# Mutating a nanobody against SPEG neighbor protein

The target was the Ig-like domain of human SPEG neighbor protein.

Target sequence: PRVLEPLKDVVLIEGSAAKLTCRISAFPDPFIRWSKDGKELRDGPKYRYVFEDPDVVALVVRDGELADLGQYSINVTNPFGQCSDSARIL

Starting nanobody, numbered sequentially along the chain: EVQLVESGGGLVQAGGFLRLSCELRGSTISSYAMAWFRQAPGKEREFVAGMTSSGYTFEFVKGRFTISRDNAKSTVYLQMSSLKPEDTAIYFCARIGGRSRFLSESQFKYWGRGTQVTVSS

Predicted complex (target, then binder):
């Protein structure tokens, strides 16, 4: 797998959502995991895993607060390897 | 209805091995991604190994755990070797709910109840 367009830092607006976006090229079916400061984030009401055609992968962090600031990472794994990228929410 | 039944867990000495089984009932495993996850006490559930809908496998515990399937028996296996105390966890089998180009834990809709693996030092 490889990152075609890397993550970029985003600015947090308190009470609003922040969205980290990248484009990923991987075959076959990559497994996507997002983490913050080394802790895996679970897809749910606070952190939403977003997949957009054809190869965009994003994380939405909802209801922004000061605790959401920090370094976020994506790990992309498939049978042939893995890749990762990181960006900060400021 | 789709039902996953895990078996094969238990107590094992460090350096040992186990084979976990997961039988799917009420549907087929063919053409669906299958995965094993684990959750240790006080930790979040983590992905251990997976098999894509096309049959490619990947393992996050490289060199020690191997996923395989037997489509005729609708069964997925996790062969665990060189077990360490940090492998102690409840192991869950899961099947993806639909077809997706990207896999994530939330896309696995059908889950077994889990089987306990305890590795003693």
């Amino acid at each position: 797998p490889r990152v075609l367009e890397p993550l970029k830092d985003v600015v947090l607006i308190e009470g609003s959502a922040a969205k980290l976006t990248c484009r990923i090229s991987a075959f076959p079916d990559p497994f996507i995991r997002w983490s913050k400061d080394g802790k895996e984030l679970r897809d749910g009401p606070k952190y939403r895993y977003v997949f957009e055609d054809p190869d965009v992968v994003a994380l939405v962090v909802r209801d922004g607060e000061l605790a959401d600031l920090g370094q976020y990472s994506i790990n992309v794994t498939n049978p042939f390897g893995q890749c990762s990228d990181s960006a900060r929410i400021l | 209805e789709v039902q996953l039944v895990e078996s094969g867990g238990g107590l094992v000495q460090a350096g040992g091995f186990l084979r976990l089984s997961c039988e799917l009932r009420g549907s087929t495993i063919s053409s669906y991604a299958m995965a094993w996850f684990r959750q240790a006490p006080g930790k979040e559930r983590e992905f251990v190994a997976g098999m894509t809908s096309s049959g490619y496998t990947f393992e996050f515990v490289k060199g020690r755990f191997t996923i395989s399937r037997d489509n005729a028996k609708s069964t997925v296996y996790l062969q665990m070797s060189s077990l360490k105390p940090e492998d102690t966890a409840i192991y869950f089998c899961a099947r993806i709910g639909g077809r997706s180009r990207f896999l994530s834990e939330s896309q696995f809709k059908y889950w077994g109840r889990g089987t306990q693996v305890t590795v003693s030092s």

All structures and binding outcomes here were computed predictions, not measurements.

## Step 1

Let's talk about Arg101→Gly and Phe102→Trp in CDR3: together they were predicted to hurt binding. Arg101 had hydrogen-bonded to the backbone of target Pro54, while Phe102 lay against target Pro30, Ile32, Phe51, Asp55 and Val57. The mutant could not be placed reliably. Tryptophan may have crowded that patch, or glycine loosened the loop. The starting design remained the template.

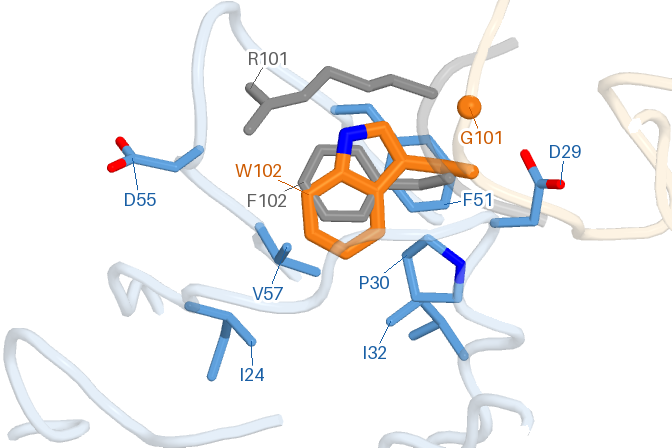
Arg101→Gly and Phe102→Trp, with old side chains gray, new ones orange, and target residues including Pro30, Ile32 and Phe51 blue. Dashes in these pictures mark polar contacts in a single prediction; only those that persist from model to model count as bonds in the text.

## Step 2

Once Arg101→Asn and Ser106→Thr were made in CDR3, the binder was expected to grip more loosely than the template. The original residues had hydrogen-bonded to the target's Pro54 backbone and Asp43, respectively, and no dependable pose emerged for their replacements. Removing a positive charge near the target's aspartates may have contributed. Neither mutation was kept.

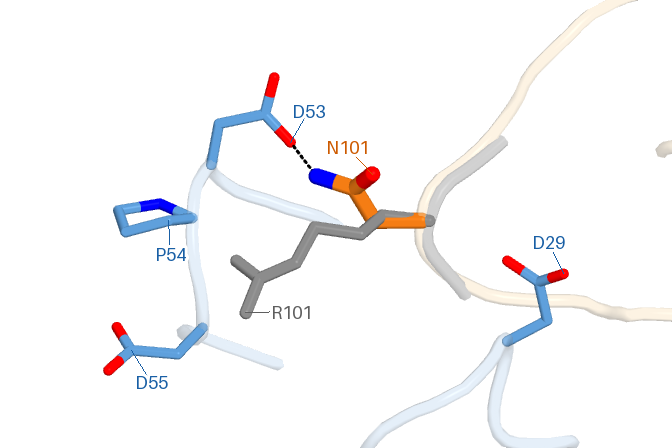
Arg101→Asn with target Asp29, Asp53, Pro54 and Asp55.

## Step 3

As for Phe58→Ile in CDR2 and Ser106→Arg in CDR3, predicted binding was about the same as the template's. Isoleucine still touched target Asn78 and Pro79 but no longer reached Phe31. Arginine turned the hydrogen bond with target Asp43 into a salt bridge, and binder Phe102 picked up target Ile24. Gains and losses may have cancelled, and the template stayed.

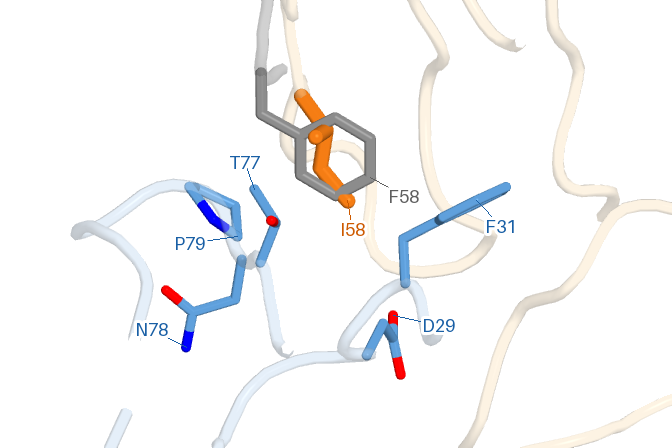
Phe58→Ile with target Phe31, Asn78 and Pro79.

## Step 4

Phe102→Leu with Gln107→Arg, both in CDR3, likely favored complex formation, according to the prediction. Leucine kept target Pro30, Phe51 and Val57, gave up Ile32 and Asp55, and added Pro54. Arg107 rested on target Phe51, as glutamine had. Binder Thr52 and Leu103 gained packing on target Pro28 and Pro30, respectively, while binder Arg101 lost its hydrogen bond.

Leucine may have let the loop settle differently, and arginine may have suited the acidic surroundings, but their effects were not separated. The pair became the template.

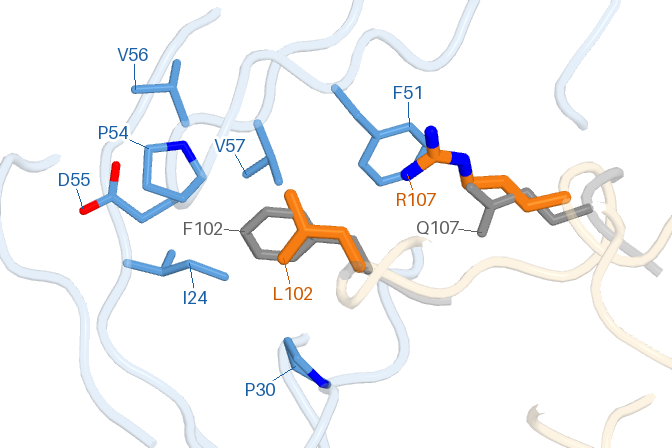
Phe102→Leu and Gln107→Arg with target Pro30, Phe51, Pro54 and Val57.

## Step 5

Consider Thr52→Lys and Ser53→Lys in CDR2, which were predicted to hurt binding badly. Thr52 had nestled against target Pro28, Asp29 and Pro79, whereas Ser53 only grazed Asp29. The mutant had no credible pose and was dropped. A nearby aspartate might seem to invite lysine, but a long, charged chain may not have fitted where threonine met the prolines.

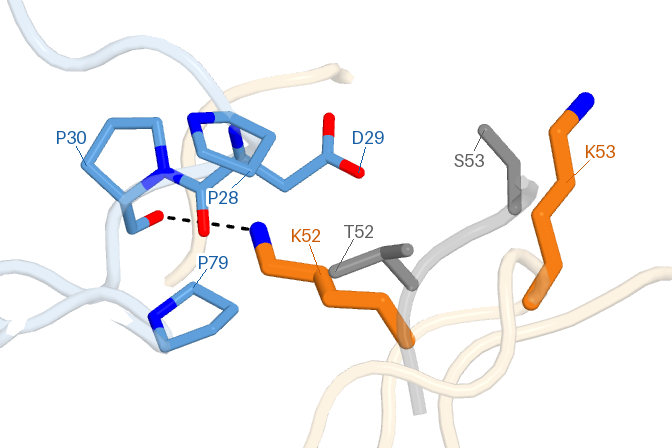
Thr52→Lys and Ser53→Lys with target Pro28, Asp29 and Pro79.

## Step 6

Once Ser104→Thr was made in CDR3, the predicted grip was far looser than the template's. Serine had sat against target Tyr49 and Phe51, and with threonine the complex could not be modelled reliably. The only addition was a methyl group, which suggested little room for branching beside those rings. Serine stayed.

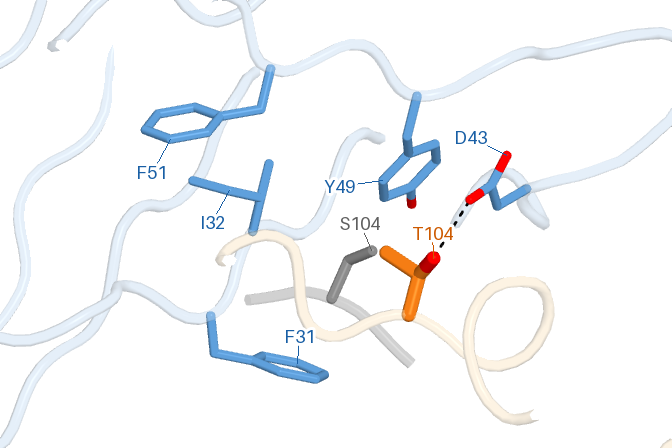
Ser104→Thr with target residues including Tyr49 and Phe51.

## Step 7

With Ser54→Glu in CDR2 and Ser106→Tyr in CDR3, the nanobody was predicted to bind far more tightly. Ser106 had engaged only target Asp43. Tyrosine spread across target Arg42, Asp43 and Tyr49, hydrogen-bonding to Arg42 and the Asp43 backbone. Position 54 went from brushing target Pro28 to lying against Phe27, though its new charge sat near Asp29. Binder Leu102 also gained target Ile24 and Asp55.

Tyrosine, combining a broad ring with a polar tip, seemed the likelier contributor, but it was not tested alone. Both mutations entered the template.

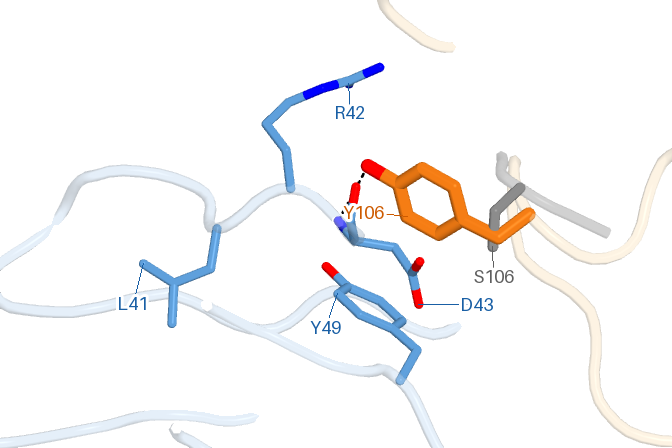
Ser106→Tyr with target Leu41, Arg42, Asp43 and Tyr49.

## Step 8

Glu54→Arg with Tyr106→Ser was predicted to disfavor complex formation strongly. Arg54 lost target Phe27 and found no lasting partner, while Ser106 fell back to target Asp43 alone. Binder Thr52 and Leu102 also shed contacts. Relieving the like-charge pairing with target Asp29 apparently could not make up for the lost packing, and the template was retained.

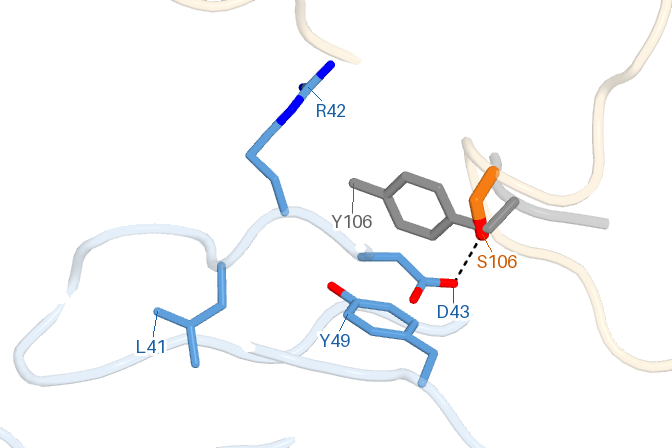
Tyr106→Ser with target Leu41, Arg42, Asp43 and Tyr49.

## Step 9

Take Glu105→Arg in CDR3: it hurt predicted binding severely. Glutamate had formed a salt bridge with target Arg42 despite lying near target Glu40. Arginine gave no trustworthy pose and was rejected. The reversal presumably replaced attraction to Arg42 with repulsion, outweighing anything Glu40 could offer.

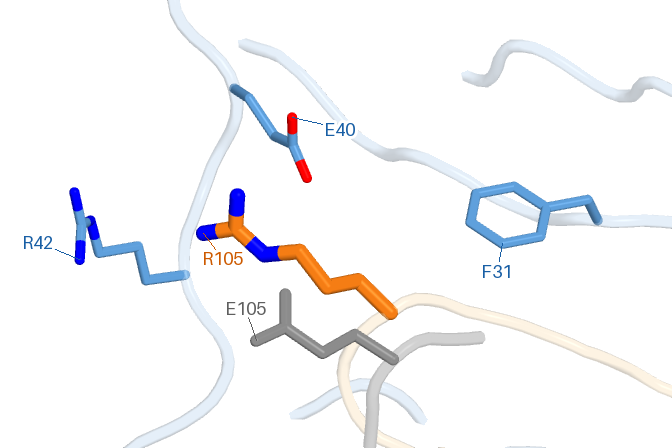
Glu105→Arg with target Phe31, Glu40 and Arg42.

## Step 10

After Tyr56→Glu in CDR2 and Tyr106→Leu in CDR3, the binder was expected to hold on far more loosely. Tyr56 had covered target Pro28, Pro79 and Phe80, a nonpolar patch probably ill suited to a carboxylate. Leucine, meanwhile, lacked the hydroxyl that Tyr106 offered near target Arg42 and Asp43. No convincing pose emerged, and either change could have been responsible. Both tyrosines stayed.

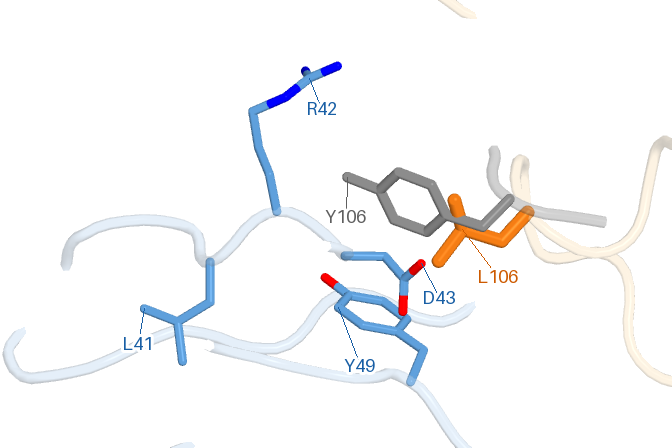
Tyr106→Leu with target Leu41, Arg42, Asp43 and Tyr49.

## Step 11

As for Arg101→Lys and Arg107→Lys, modelled binding was far weaker. In the template, Arg101 lay against target Asp29, and Arg107 now paired with target Asp53 as well as resting on Phe51. Lys101 merely skimmed target Asp29, Pro30 and Asp53, while Lys107 kept Phe51 but lost the salt bridge. Charge was conserved, so arginine's reach and flat guanidinium group probably mattered at one or both sites. The arginines were retained.

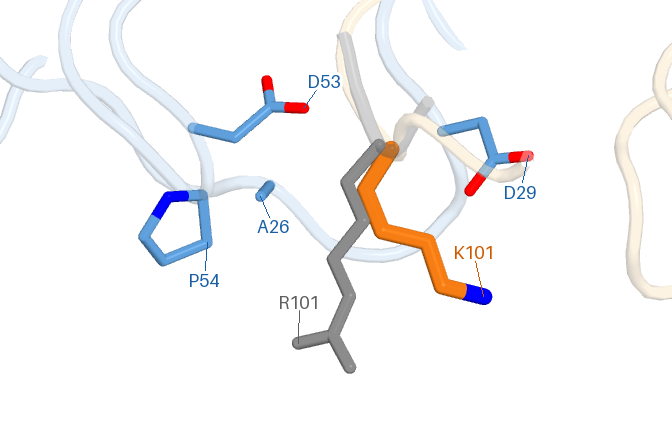
Arg101→Lys with target Ala26, Asp29, Asp53 and Pro54.

## Step 12

Tyr106→Ser with Arg107→Gln likely disfavored complex formation, by a large computed margin. Restoring these starting residues removed the ring lying across target Arg42, Asp43 and Tyr49, and the charge paired with target Asp53. The mutant's placement was uncertain and it was discarded, consistent with one or both residues having contributed to the earlier gains.

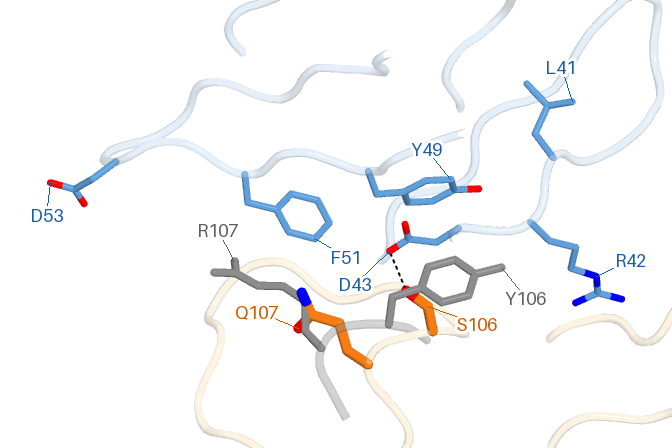
Tyr106→Ser and Arg107→Gln with target Arg42, Asp43, Tyr49, Phe51 and Asp53.

## Step 13

Let's turn to Arg101→Lys and Arg107→Glu, which were predicted to hurt binding greatly. The arginines had engaged target Asp29, Phe51 and Asp53, and no reliable complex formed in the model without them. Glu107 would plausibly have repelled Asp53, although Lys101 may have shared the blame. The template stood.

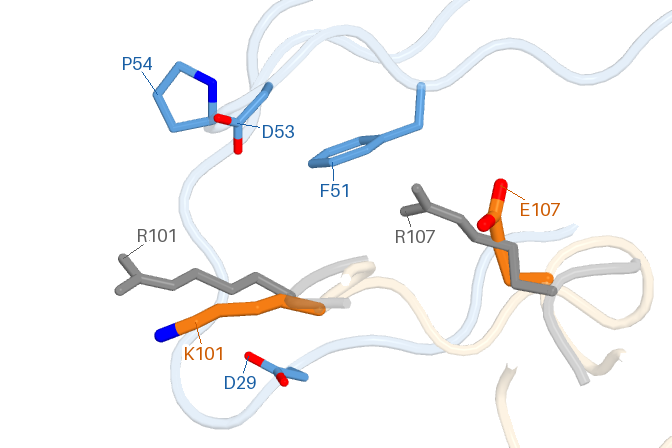
Arg101→Lys and Arg107→Glu with target Asp29, Phe51 and Asp53.

## Step 14

Once Glu54→Trp and Leu102→Asp were made, the expected grip was far looser. Glu54 had touched target Phe27, and Leu102 had occupied the patch formed by target Ile24, Pro30, Phe51, Pro54, Asp55 and Val57. The mutant lacked a dependable pose and was set aside. Burying a carboxylate among mostly nonpolar residues, beside another aspartate, seemed costly, though tryptophan's bulk could also have counted.

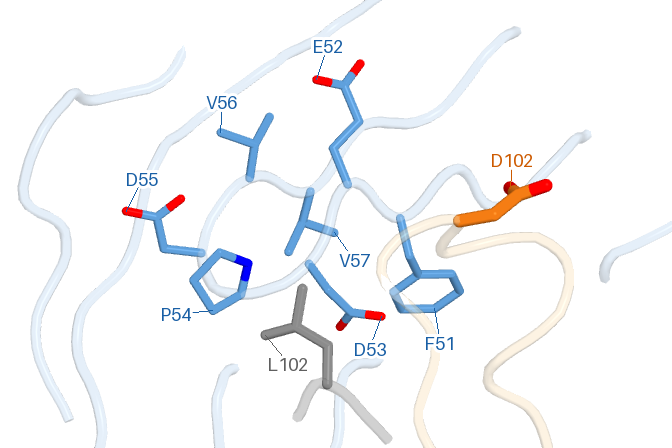
Leu102→Asp, superposed on the template's pose, with target Phe51, Pro54, Asp55 and Val57.

## Step 15

With Glu105→Pro and Phe108→Tyr in CDR3, the nanobody was predicted to bind more loosely. Proline lay against target Phe31 and Arg33 but forfeited the salt bridge to Arg42. Either ring at 108 only brushed target Phe31. Binder Phe37, Arg45 and Thr52 also lost interactions with target Phe31, Arg42 and Pro28, respectively. The result again suggested a role for the salt bridge, and neither mutation was kept.

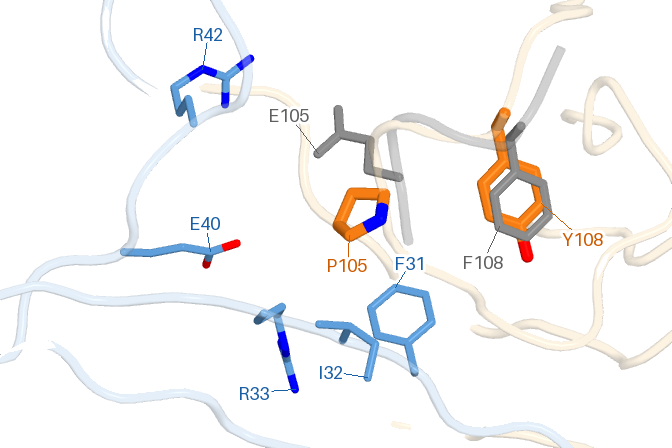
Glu105→Pro and Phe108→Tyr with target Phe31, Arg33 and Arg42.

## Step 16

Ser53→Arg in CDR2 was computed to favor complex formation. Like serine, arginine made only glancing contact with target Asp29. Binder Arg101 gained target Phe27 as binder Glu54 lost it, and binder Leu102 let go of target Ile24. These contacts did not readily explain the gain, though extra positive charge near an acidic loop may have helped. Arg53 joined the template.

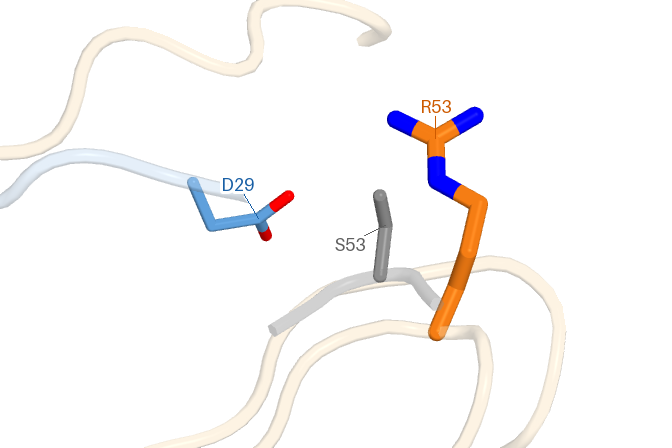
Ser53→Arg with target Asp29.

## Step 17

Consider Ile96→Gln and Ser100→Thr in CDR3: together they helped predicted binding. Position 96 had no persistent target contact before or after, and Thr100 exchanged serine's hydrogen bond to target Asp53 for packing against it. Binder Leu102 regained target Ile24 and lost Asp53, while binder Leu103 lost its packing on target Pro30. The contacts offered no clear explanation. Both mutations were carried forward.

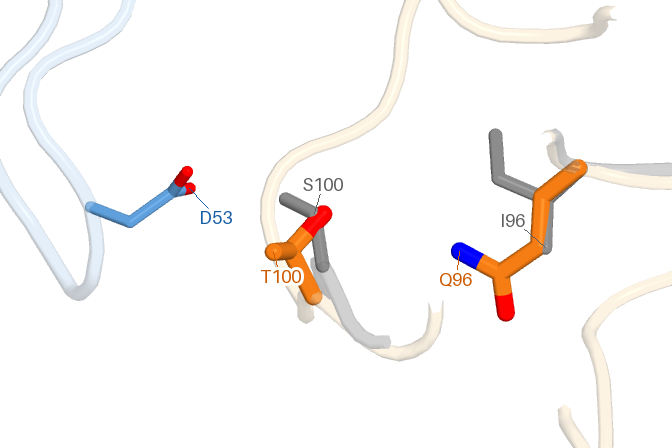
Ile96→Gln and Ser100→Thr with target Asp53.

## Step 18

After Ser104→Val and Arg107→Leu, the binder was expected to grip far more loosely than the template. Valine put a branched side chain beside target Tyr49 and Phe51, as threonine had, and leucine could not preserve the salt bridge to target Asp53. Either might explain why no reliable pose emerged. The template was unchanged.

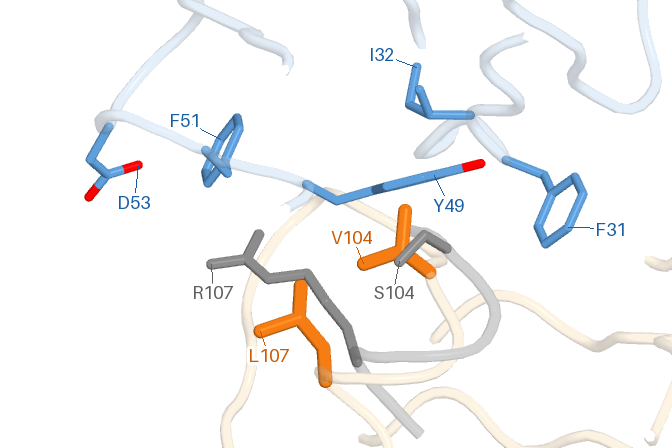
Ser104→Val and Arg107→Leu with target Tyr49, Phe51 and Asp53.

## The resulting design

The best design came from step 17 and carried Ser53→Arg, Ser54→Glu, Ile96→Gln, Ser100→Thr, Phe102→Leu, Ser106→Tyr and Gln107→Arg. It was predicted to bind far better than the starting nanobody, with a confidently modelled interface.

Final sequence: EVQLVESGGGLVQAGGFLRLSCELRGSTISSYAMAWFRQAPGKEREFVAGMTREGYTFEFVKGRFTISRDNAKSTVYLQMSSLKPEDTAIYFCARQGGRTRLLSEYRFKYWGRGTQVTVSS

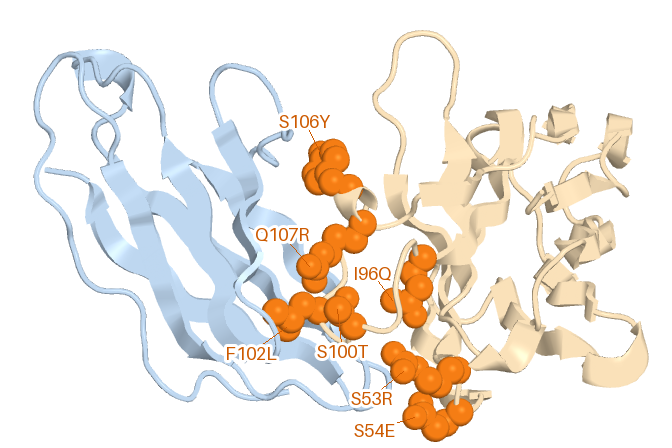
The final complex, with the target pale blue, the binder pale orange and side chains that differ from the start as orange spheres.

## What this target wants from a binder

The predictions favored an interface centered on CDR3, with binder Leu103 making backbone hydrogen bonds to target Pro30 and Ile32. Beside it, they favored a medium-sized hydrophobic residue, leucine, at 102 and a small serine at 104, against target Tyr49 and Phe51. Binder Glu105 and Tyr106 engaged target Arg42, while arginines at 101 and 107 combined packing with salt bridges to target Asp29 and Asp53. Most of these preferences came from paired mutations, so the cleanest evidence was for binder Ser104, Glu105 and the peripheral Arg53.

In CDR2, the favored designs kept a compact Thr52 and aromatic Tyr56 and Phe58 against the surface around target Pro79. Framework Phe37, Phe47 and Phe60 covered target Phe31, Arg33 and Thr77, and framework Glu44 and Arg45 met target Arg42, though none of these framework positions was varied.

The predictions argued against branching at binder position 104 and charge reversal at 105. Less directly, they discouraged acids at 56, 102 or 107, lysine at 52, replacing both Arg101 and Arg107 with lysine, and giving up the tyrosine at 106.